# An antibody Fv against a probable nicotinate-nucleotide adenylyltransferase

The target was a probable nicotinate-nucleotide adenylyltransferase: MTKRIGIFGGTFDPPHLMHLLIAEEALEACELDQVWFLPSYQPPHVQGKKAHTSAEQRAKMVQLAIESNDRFAVNFAEIERKGKSYTVDTFRELKEMYPDDHFYFILGADMVDDLPTWHQIEELCKLTSFIAFKRPGYPESHPDIADVRYIDMPKVDLSSSFLRERLKLGRSCRYFLSDAVINYIKERRLYED

The starting Fv, numbered sequentially along each chain, was: VH: QVQLQQSGPELVKPGASVKISCKASGYTFTQSVINWVKQRPGQGLEWIGRIVPENGVTNYSEKFKGKATLTADKSSSTAYMHLSSLTSVDSAVYFCARIPTFVSISSAMDYWGQGTSVTVSS VL: DILLTQSPAILSVSPGERVSLSCRASQSIENYLHWYQQRTNGSPRPLIKYATQLLSGIPSRFSGSGSGTDFTLNINSVESEDIADYFCQQTYQLPSTFGAGTKLELK

Computed backbone of the complex, before any changes:
Amino acid sequence: MTKRIGIFGGTFDPPHLMHLLIAEEALEACELDQVWFLPSYQPPHVQGKKAHTSAEQRAKMVQLAIESNDRFAVNFAEIERKGKSYTVDTFRELKEMYPDDHFYFILGADMVDDLPTWHQIEELCKLTSFIAFKRPGYPESHPDIADVRYIDMPKVDLSSSFLRERLKLGRSCRYFLSDAVINYIKERRLYED
Amino acid sequence: QVQLQQSGPELVKPGASVKISCKASGYTFTQSVINWVKQRPGQGLEWIGRIVPENGVTNYSEKFKGKATLTADKSSSTAYMHLSSLTSVDSAVYFCARIPTFVSISSAMDYWGQGTSVTVSS
Amino acid sequence: DILLTQSPAILSVSPGERVSLSCRASQSIENYLHWYQQRTNGSPRPLIKYATQLLSGIPSRFSGSGSGTDFTLNINSVESEDIADYFCQQTYQLPSTFGAGTKLELK
Repeated sequence: MTKRIGIFGGTFDPPHLMHLLIAEEALEACELDQVWFLPSYQPPHVQGKKAHTSAEQRAKMVQLAIESNDRFAVNFAEIERKGKSYTVDTFRELKEMYPDDHFYFILGADMVDDLPTWHQIEELCKLTSFIAFKRPGYPESHPDIADVRYIDMPKVDLSSSFLRERLKLGRSCRYFLSDAVINYIKERRLYED
Repeated sequence: QVQLQQSGPELVKPGASVKISCKASGYTFTQSVINWVKQRPGQGLEWIGRIVPENGVTNYSEKFKGKATLTADKSSSTAYMHLSSLTSVDSAVYFCARIPTFVSISSAMDYWGQGTSVTVSS
Repeated sequence: DILLTQSPAILSVSPGERVSLSCRASQSIENYLHWYQQRTNGSPRPLIKYATQLLSGIPSRFSGSGSGTDFTLNINSVESEDIADYFCQQTYQLPSTFGAGTKLELK
């Protein structure tokens, strides 16, 4: 059966409510069958990341965060391969395995203006469609090279950076993070310094 | 607990065909790509091809096009390789091996079947 | 097709020795090189994926290095259970190919 699959890339350090809301809204508004979370191995600009969480820990937290939703899954390709990878490489592999399925890359509105600069963007646009979630302060952009569908989101200014600071201070993250993710963070003593 | 259990040894005459089975257990069969590998006695390994059980998509080494046909049955969690028009060069041990679909298709094959010996004799 | 050349073909060692097995690709395959061990009458077992990543359950005396065209599998203190054939595999492009193997044996 042909499937419509969203691909949601990110660091997820930790994965939080807004990530889940974005995936659920993409699923509903764009009539996707599934959303696959694609944790990155190493974000290029994050200093000290290895001192707080490893790629394996971030992937485990995503698994815990989505465990109650059978339309969400985790893909470990970037973490498993390690090293530099471009989005187009991921979608080449996906289309090789699933040539009849339709893929939708999920990104923030803040990244849409940069799409024309992405590595082999012309090929990427043949492999996937794009879903952009709106962000405060970023107008809808429609670059000629890509067809981008926008979805609305509740205006919630929640970030992993905000939550890492709360965790460092020993403050409650209930309702920002799933209980399973919170329990994992406590058990492994993550984000304490 | 992941296991790939292959069918037993085959002794056949030239010109015959065989169908080797590879039954998966201990994981969700459709969450894998099944590869097939040939090993002749005292020789190295040759990649035959692969199948994605979820959708039946296959890739073959050019050497084995027309010789091998890969299929999968999702309901029985079993992959099959059909080898046609057998000759003495087809005498070998044949392995199935998996790559999970939740990693890169270019990863290593993490679990292998026990192998199926095919002997073609006159 | 990408050719993988393994050397030496046979390597005789004593327990405790450090050994290095070579795999050379006919073109760059980046890090898409995997190592397997096959004991007599056994199935191949993956040891190293992506040139350097040790698989779970594999003893730490095994390590891999290299990228591009030249790759090495090291065993830093050979044990009797390591007597086997060792194969490299590239997955950079189809068809996937294997080296001819290195047979590791006891002196």

All structures and changes in binding described here came from computation, not from experiment.

## CDR-H3 and the neighboring VL loops

The first mutant combined VH F102E with VH S104E and was predicted to destabilize the complex greatly. In the starting design, VH F102 lay against target F76 and shared a backbone hydrogen bond with it, while VH S104 hydrogen-bonded to target E93. The mutant could not be placed reliably on the target. Adding carboxylates near target E80 and E93 plausibly caused repulsion, though losing the ring may also have mattered.

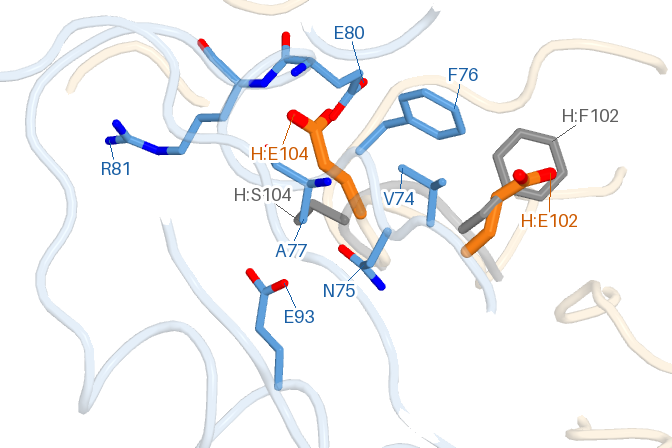
VH F102E and S104E overlaid on the starting pose near target F76, E80 and E93, with old side chains gray, new ones orange and target residues blue. Only one of the repeated predictions is pictured each time, with dashes for its possible hydrogen bonds; some don't hold up in repeat predictions, and the text doesn't count them.

Pairing VH S106V with VL Y50H gave what was expected to be a much weaker binder. VH S106 had only grazed target E93, whereas VL Y50 had hydrogen-bonded to target E80 and rested against both E80 and R81. The tyrosine was therefore the likelier loss, but the mutant had no dependable binding geometry to confirm this.

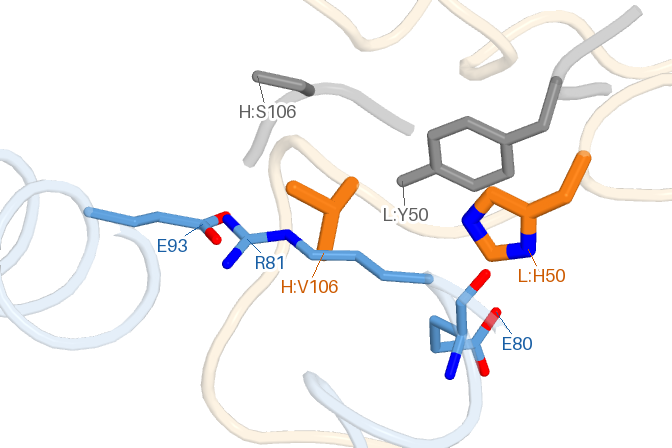
VL Y50H and VH S106V with target E80, R81 and E93.

VH F102Y together with VL Y32N was predicted to stabilize the complex. VH Y102 preserved the packing and backbone hydrogen bond with target F76. VL N32 still hydrogen-bonded to target R81, but lacked the tyrosine's packing against it. These contacts did not explain the gain, and neither mutation could be credited alone. This mutant became the parent, the design on which further mutations were made and judged.

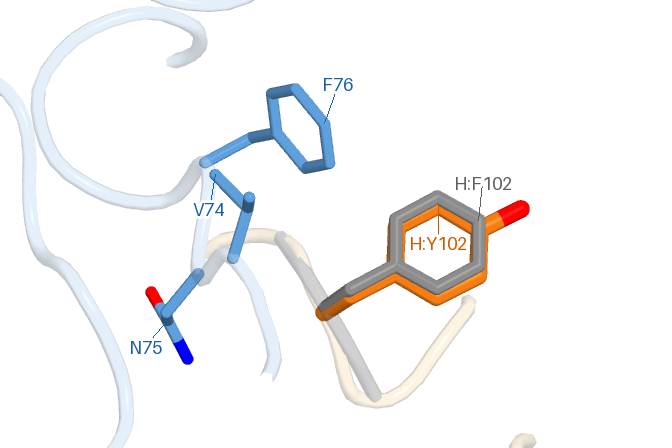
VH F102Y beside target V74, N75 and F76.

With VH V103F alone, the Fv was expected to be a stronger binder. Valine had reached only target E80, while phenylalanine lay against target F76 as well. The larger ring probably covered more surface between that aromatic loop residue and the helical glutamate. The mutation was carried into the new parent.

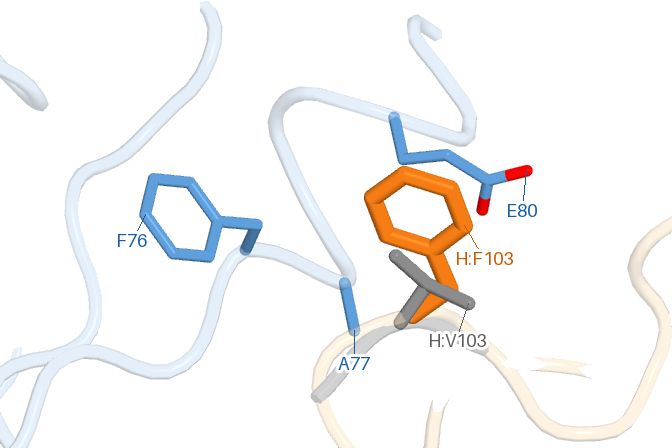
VH V103F with target F76, A77 and E80.

## Around target E80 and R81

VH F103L with VH D110E was predicted to be strongly destabilizing. Leucine still touched target E80 but no longer reached F76. VH D110 had made no lasting contact, and the longer glutamate brought its negative charge near target E80. Hydrogen bonds from VH Y102 to target A77, VL Y50 to target E80 and VL Q53 to the target R81 backbone disappeared. New contacts, from VH S104 to target A77 and VL N31 to the R81 backbone, apparently did not compensate.

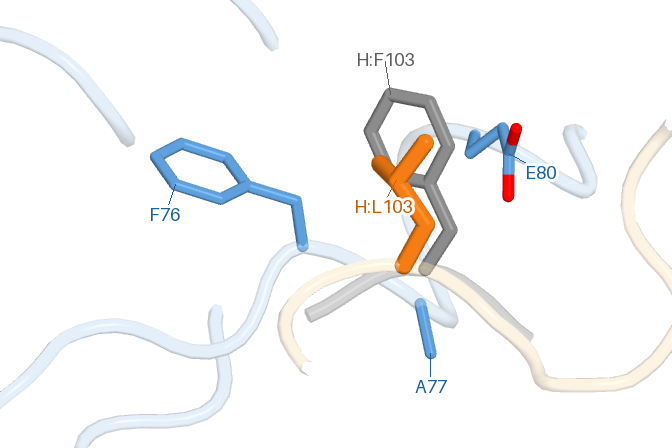
VH F103L near target F76, A77 and E80.

VL N31E with VL Y50F left the predicted stability about the same, and the parent was kept. VL position 31 exchanged a hydrogen bond to target R81 for a salt bridge with target K84. VL F50 stayed against target E80 and R81 but had no hydroxyl to bond to E80. The bonds from VH Y102 and VL Q53 to the backbones of target A77 and R81 were also lost. The salt bridge may have offset these losses, or they may have cost little.

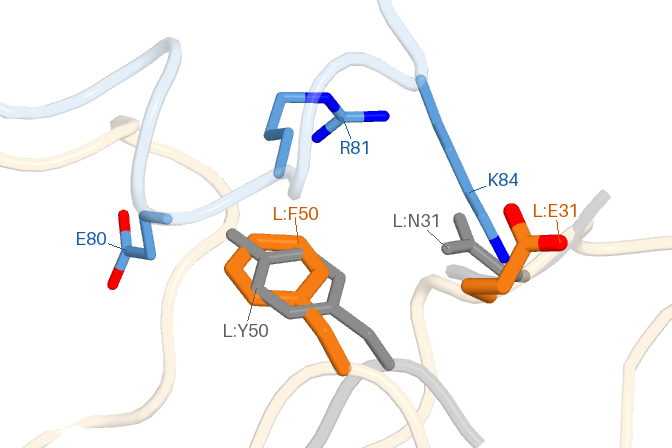
VL Y50F and N31E with target E80, R81 and K84.

A mutant carrying VH F103L and VL Q53N was expected to be a weaker binder. Leucine again lost target F76. VL N53 remained against target K82, but its hydrogen bond moved from the backbone of R81 to that of E80. VH T101 left target M97, and the bonds from VH Y102 to target A77 and VL Y50 to target E80 broke. In return, VH S104 met target A77, VH S106 bonded to target E93, and VL N31 bonded to the target R81 backbone. Both leucine mutants thus suggested that an aliphatic side chain substituted poorly for the ring, although neither isolated it.

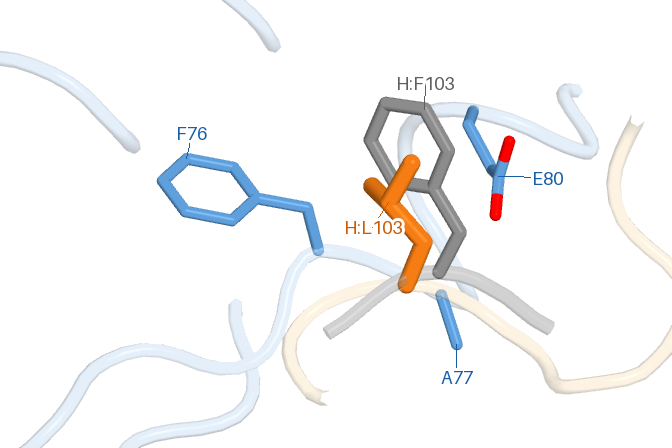
VH F103L alongside target F76, A77 and E80.

## VH S104, between target E80 and E93

For VH Y102F with VH S104D, the prediction was a large destabilization, and no trustworthy bound structure emerged. In the parent, VH Y102 bonded to the backbones of target F76 and A77, while VH S104 bonded to target E93 and, through its own backbone, to E80. Phenylalanine at VH 102 had been compatible with the starting interface, so the likelier cause was an aspartate placed between glutamates.

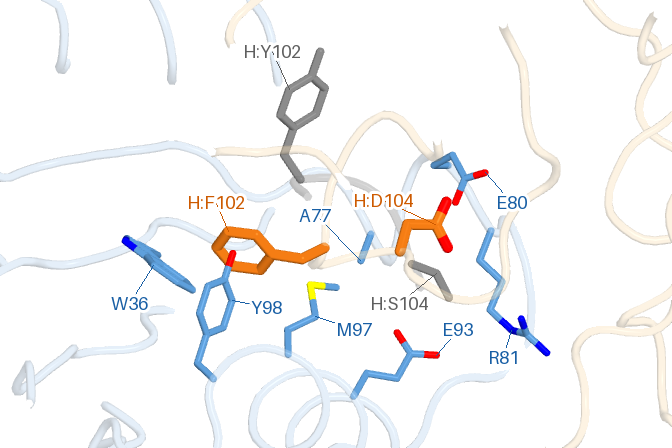
VH Y102F and S104D overlaid on the parent's pose, with target A77, E80, R81 and E93.

Combining VH S104F and VL Q53W was expected to make a far weaker binder. The serine had bridged target E80 and E93, and the glutamine had bonded to the target R81 backbone while leaning on K82. How the mutant would sit remained uncertain. Bulky aromatics could have crowded either of these polar sites.

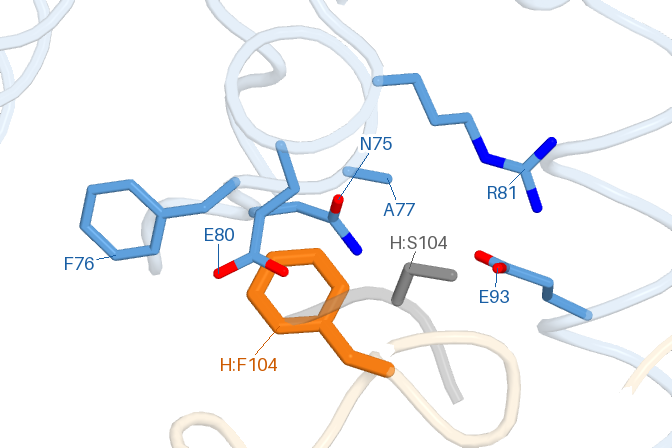
VH S104F among target F76, A77, E80, R81 and E93.

VH S104N plus VL Y50R was predicted to destabilize the complex severely, leaving no well-defined binding mode. Asparagine is neutral but may have been too large to reproduce the serine's bond to target E93. Arginine might in principle pair with target E80, but it removed the VL Y50 ring and introduced positive charge near target R81. Either mutation could have been responsible.

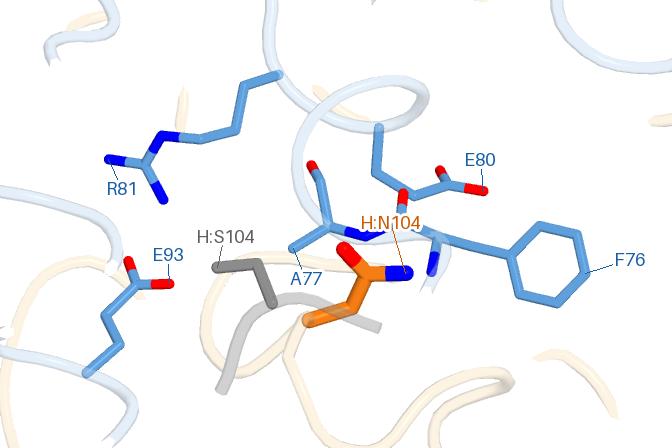
VH S104N with target A77, E80, R81 and E93.

## The VL loops facing target R81

On its own, VL N31E was expected to yield a much weaker binder. The asparagine had hydrogen-bonded to target R81, and a glutamate might seem a natural partner for that arginine, yet the mutant had no reliable placement. The same mutation had been tolerated alongside VL Y50F. The contacts did not explain the difference, which suggested that its effect depended on context.

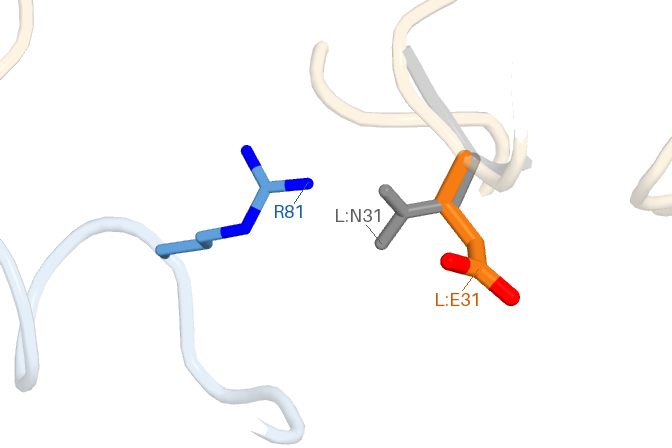
VL N31E overlaid on the parent's pose beside target R81.

The single mutation VL Y50E was predicted to destabilize the complex greatly, and its new contacts could not be assigned. It removed a ring lying across target E80 and R81 and put an acid where tyrosine had hydrogen-bonded to E80. Since the mutant containing VL F50 had held level without that bond, lost packing and charge repulsion were the more plausible causes.

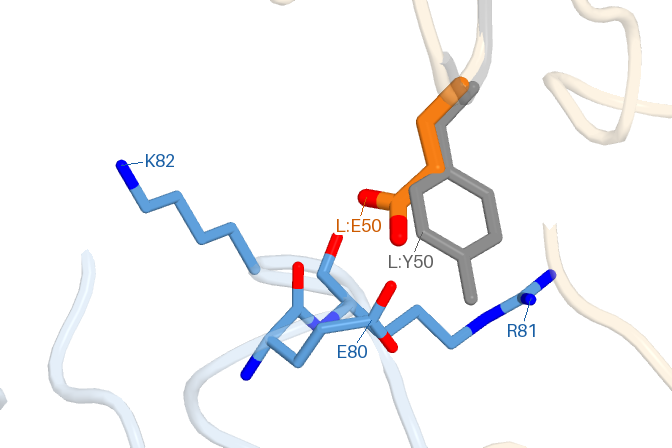
VL Y50E overlaid on the parent's pose near target E80, R81 and K82.

## CDR-H3 from target E96 to F76

VH S106R with VH M109L was predicted to stabilize the complex. The serine had only brushed target R81 and E93, whereas arginine formed a salt bridge with target E96, already a partner of VH R50. Neither residue at VH 109 made a persistent target contact. A long cation reaching this acidic helix was the likeliest explanation, although an indirect contribution from leucine could not be excluded. Both mutations entered the parent.

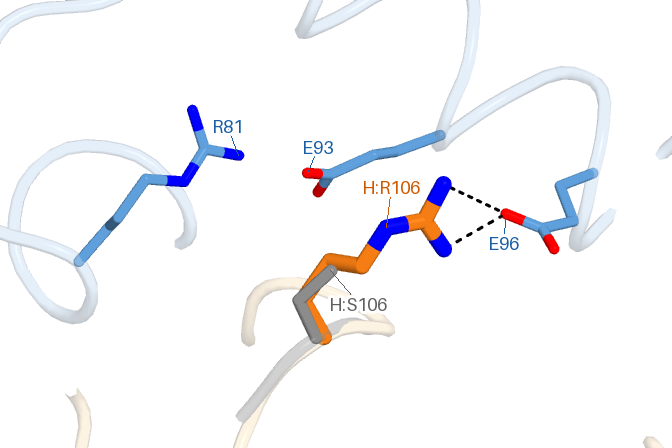
VH S106R with target R81, E93 and E96.

With VH Y102I and VH F103S, the Fv was expected to be a weaker binder than that parent. Isoleucine kept the packing and backbone bond with target F76 but lost the bond to A77. Serine scarcely reached target A77 and E80, where phenylalanine had covered F76 and E80. VH I105 also parted from target E96, and VL Y50 lost its bond to target E80. VH S104 gained contact with target A77, and VL N31 and Q53 found new bonds to the target backbone, but these apparently could not replace what was lost.

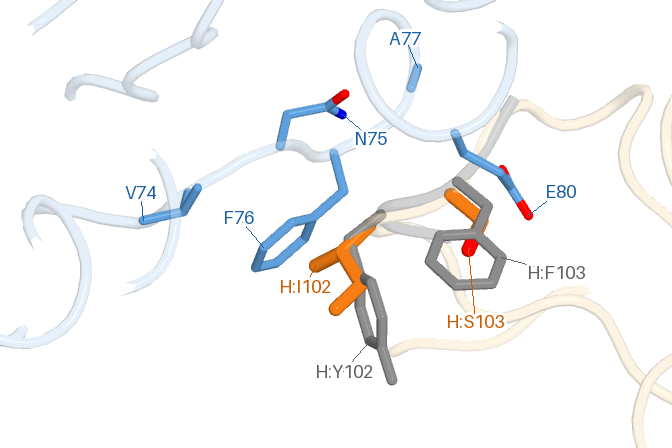
VH Y102I and F103S with target N75, F76, A77 and E80.

## The whole interface

The best design carried VH F102Y, V103F, S106R and M109L with VL Y32N, and was expected to be a far stronger binder than the starting Fv.

Its sequence was: VH: QVQLQQSGPELVKPGASVKISCKASGYTFTQSVINWVKQRPGQGLEWIGRIVPENGVTNYSEKFKGKATLTADKSSSTAYMHLSSLTSVDSAVYFCARIPTYFSIRSALDYWGQGTSVTVSS VL: DILLTQSPAILSVSPGERVSLSCRASQSIENNLHWYQQRTNGSPRPLIKYATQLLSGIPSRFSGSGSGTDFTLNINSVESEDIADYFCQQTYQLPSTFGAGTKLELK

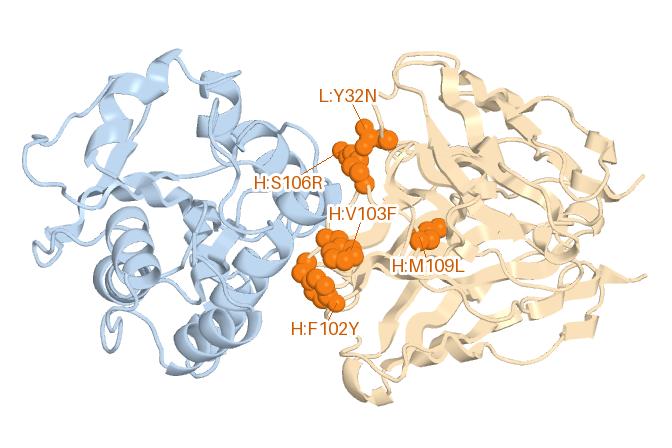
The final complex, with the target pale blue, the Fv pale orange and side chains that differ from the start as orange spheres.

The predictions favored aromatic side chains around target F76, E80 and R81. Phenylalanine at VH 103 had the clearest support, as the only gain from a lone mutation. Tyrosine at VH 102 and a tyrosine or phenylalanine at VL 50 fitted the same pattern.

They also favored hydrogen-bond donors and cations facing the target's glutamates: a small serine at VH 104 for E93, arginines at VH 50 and 106 for E96, and VH S107 and VL K49 for E80. Other contacts were present but never varied. VH V33, V52, T101 and I105 surrounded target M97, and VH E54 paired with target K3.

The predictions argued against acids near target E80 and E93, smaller side chains at VH 103, larger ones at VH 104, and histidine or charged residues at VL 50, though most of this evidence came from paired mutations. Opposite charges alone were no guarantee, as VL N31E showed. The favored design kept its rings against target F76 and E80 and offered positive charge to target E96.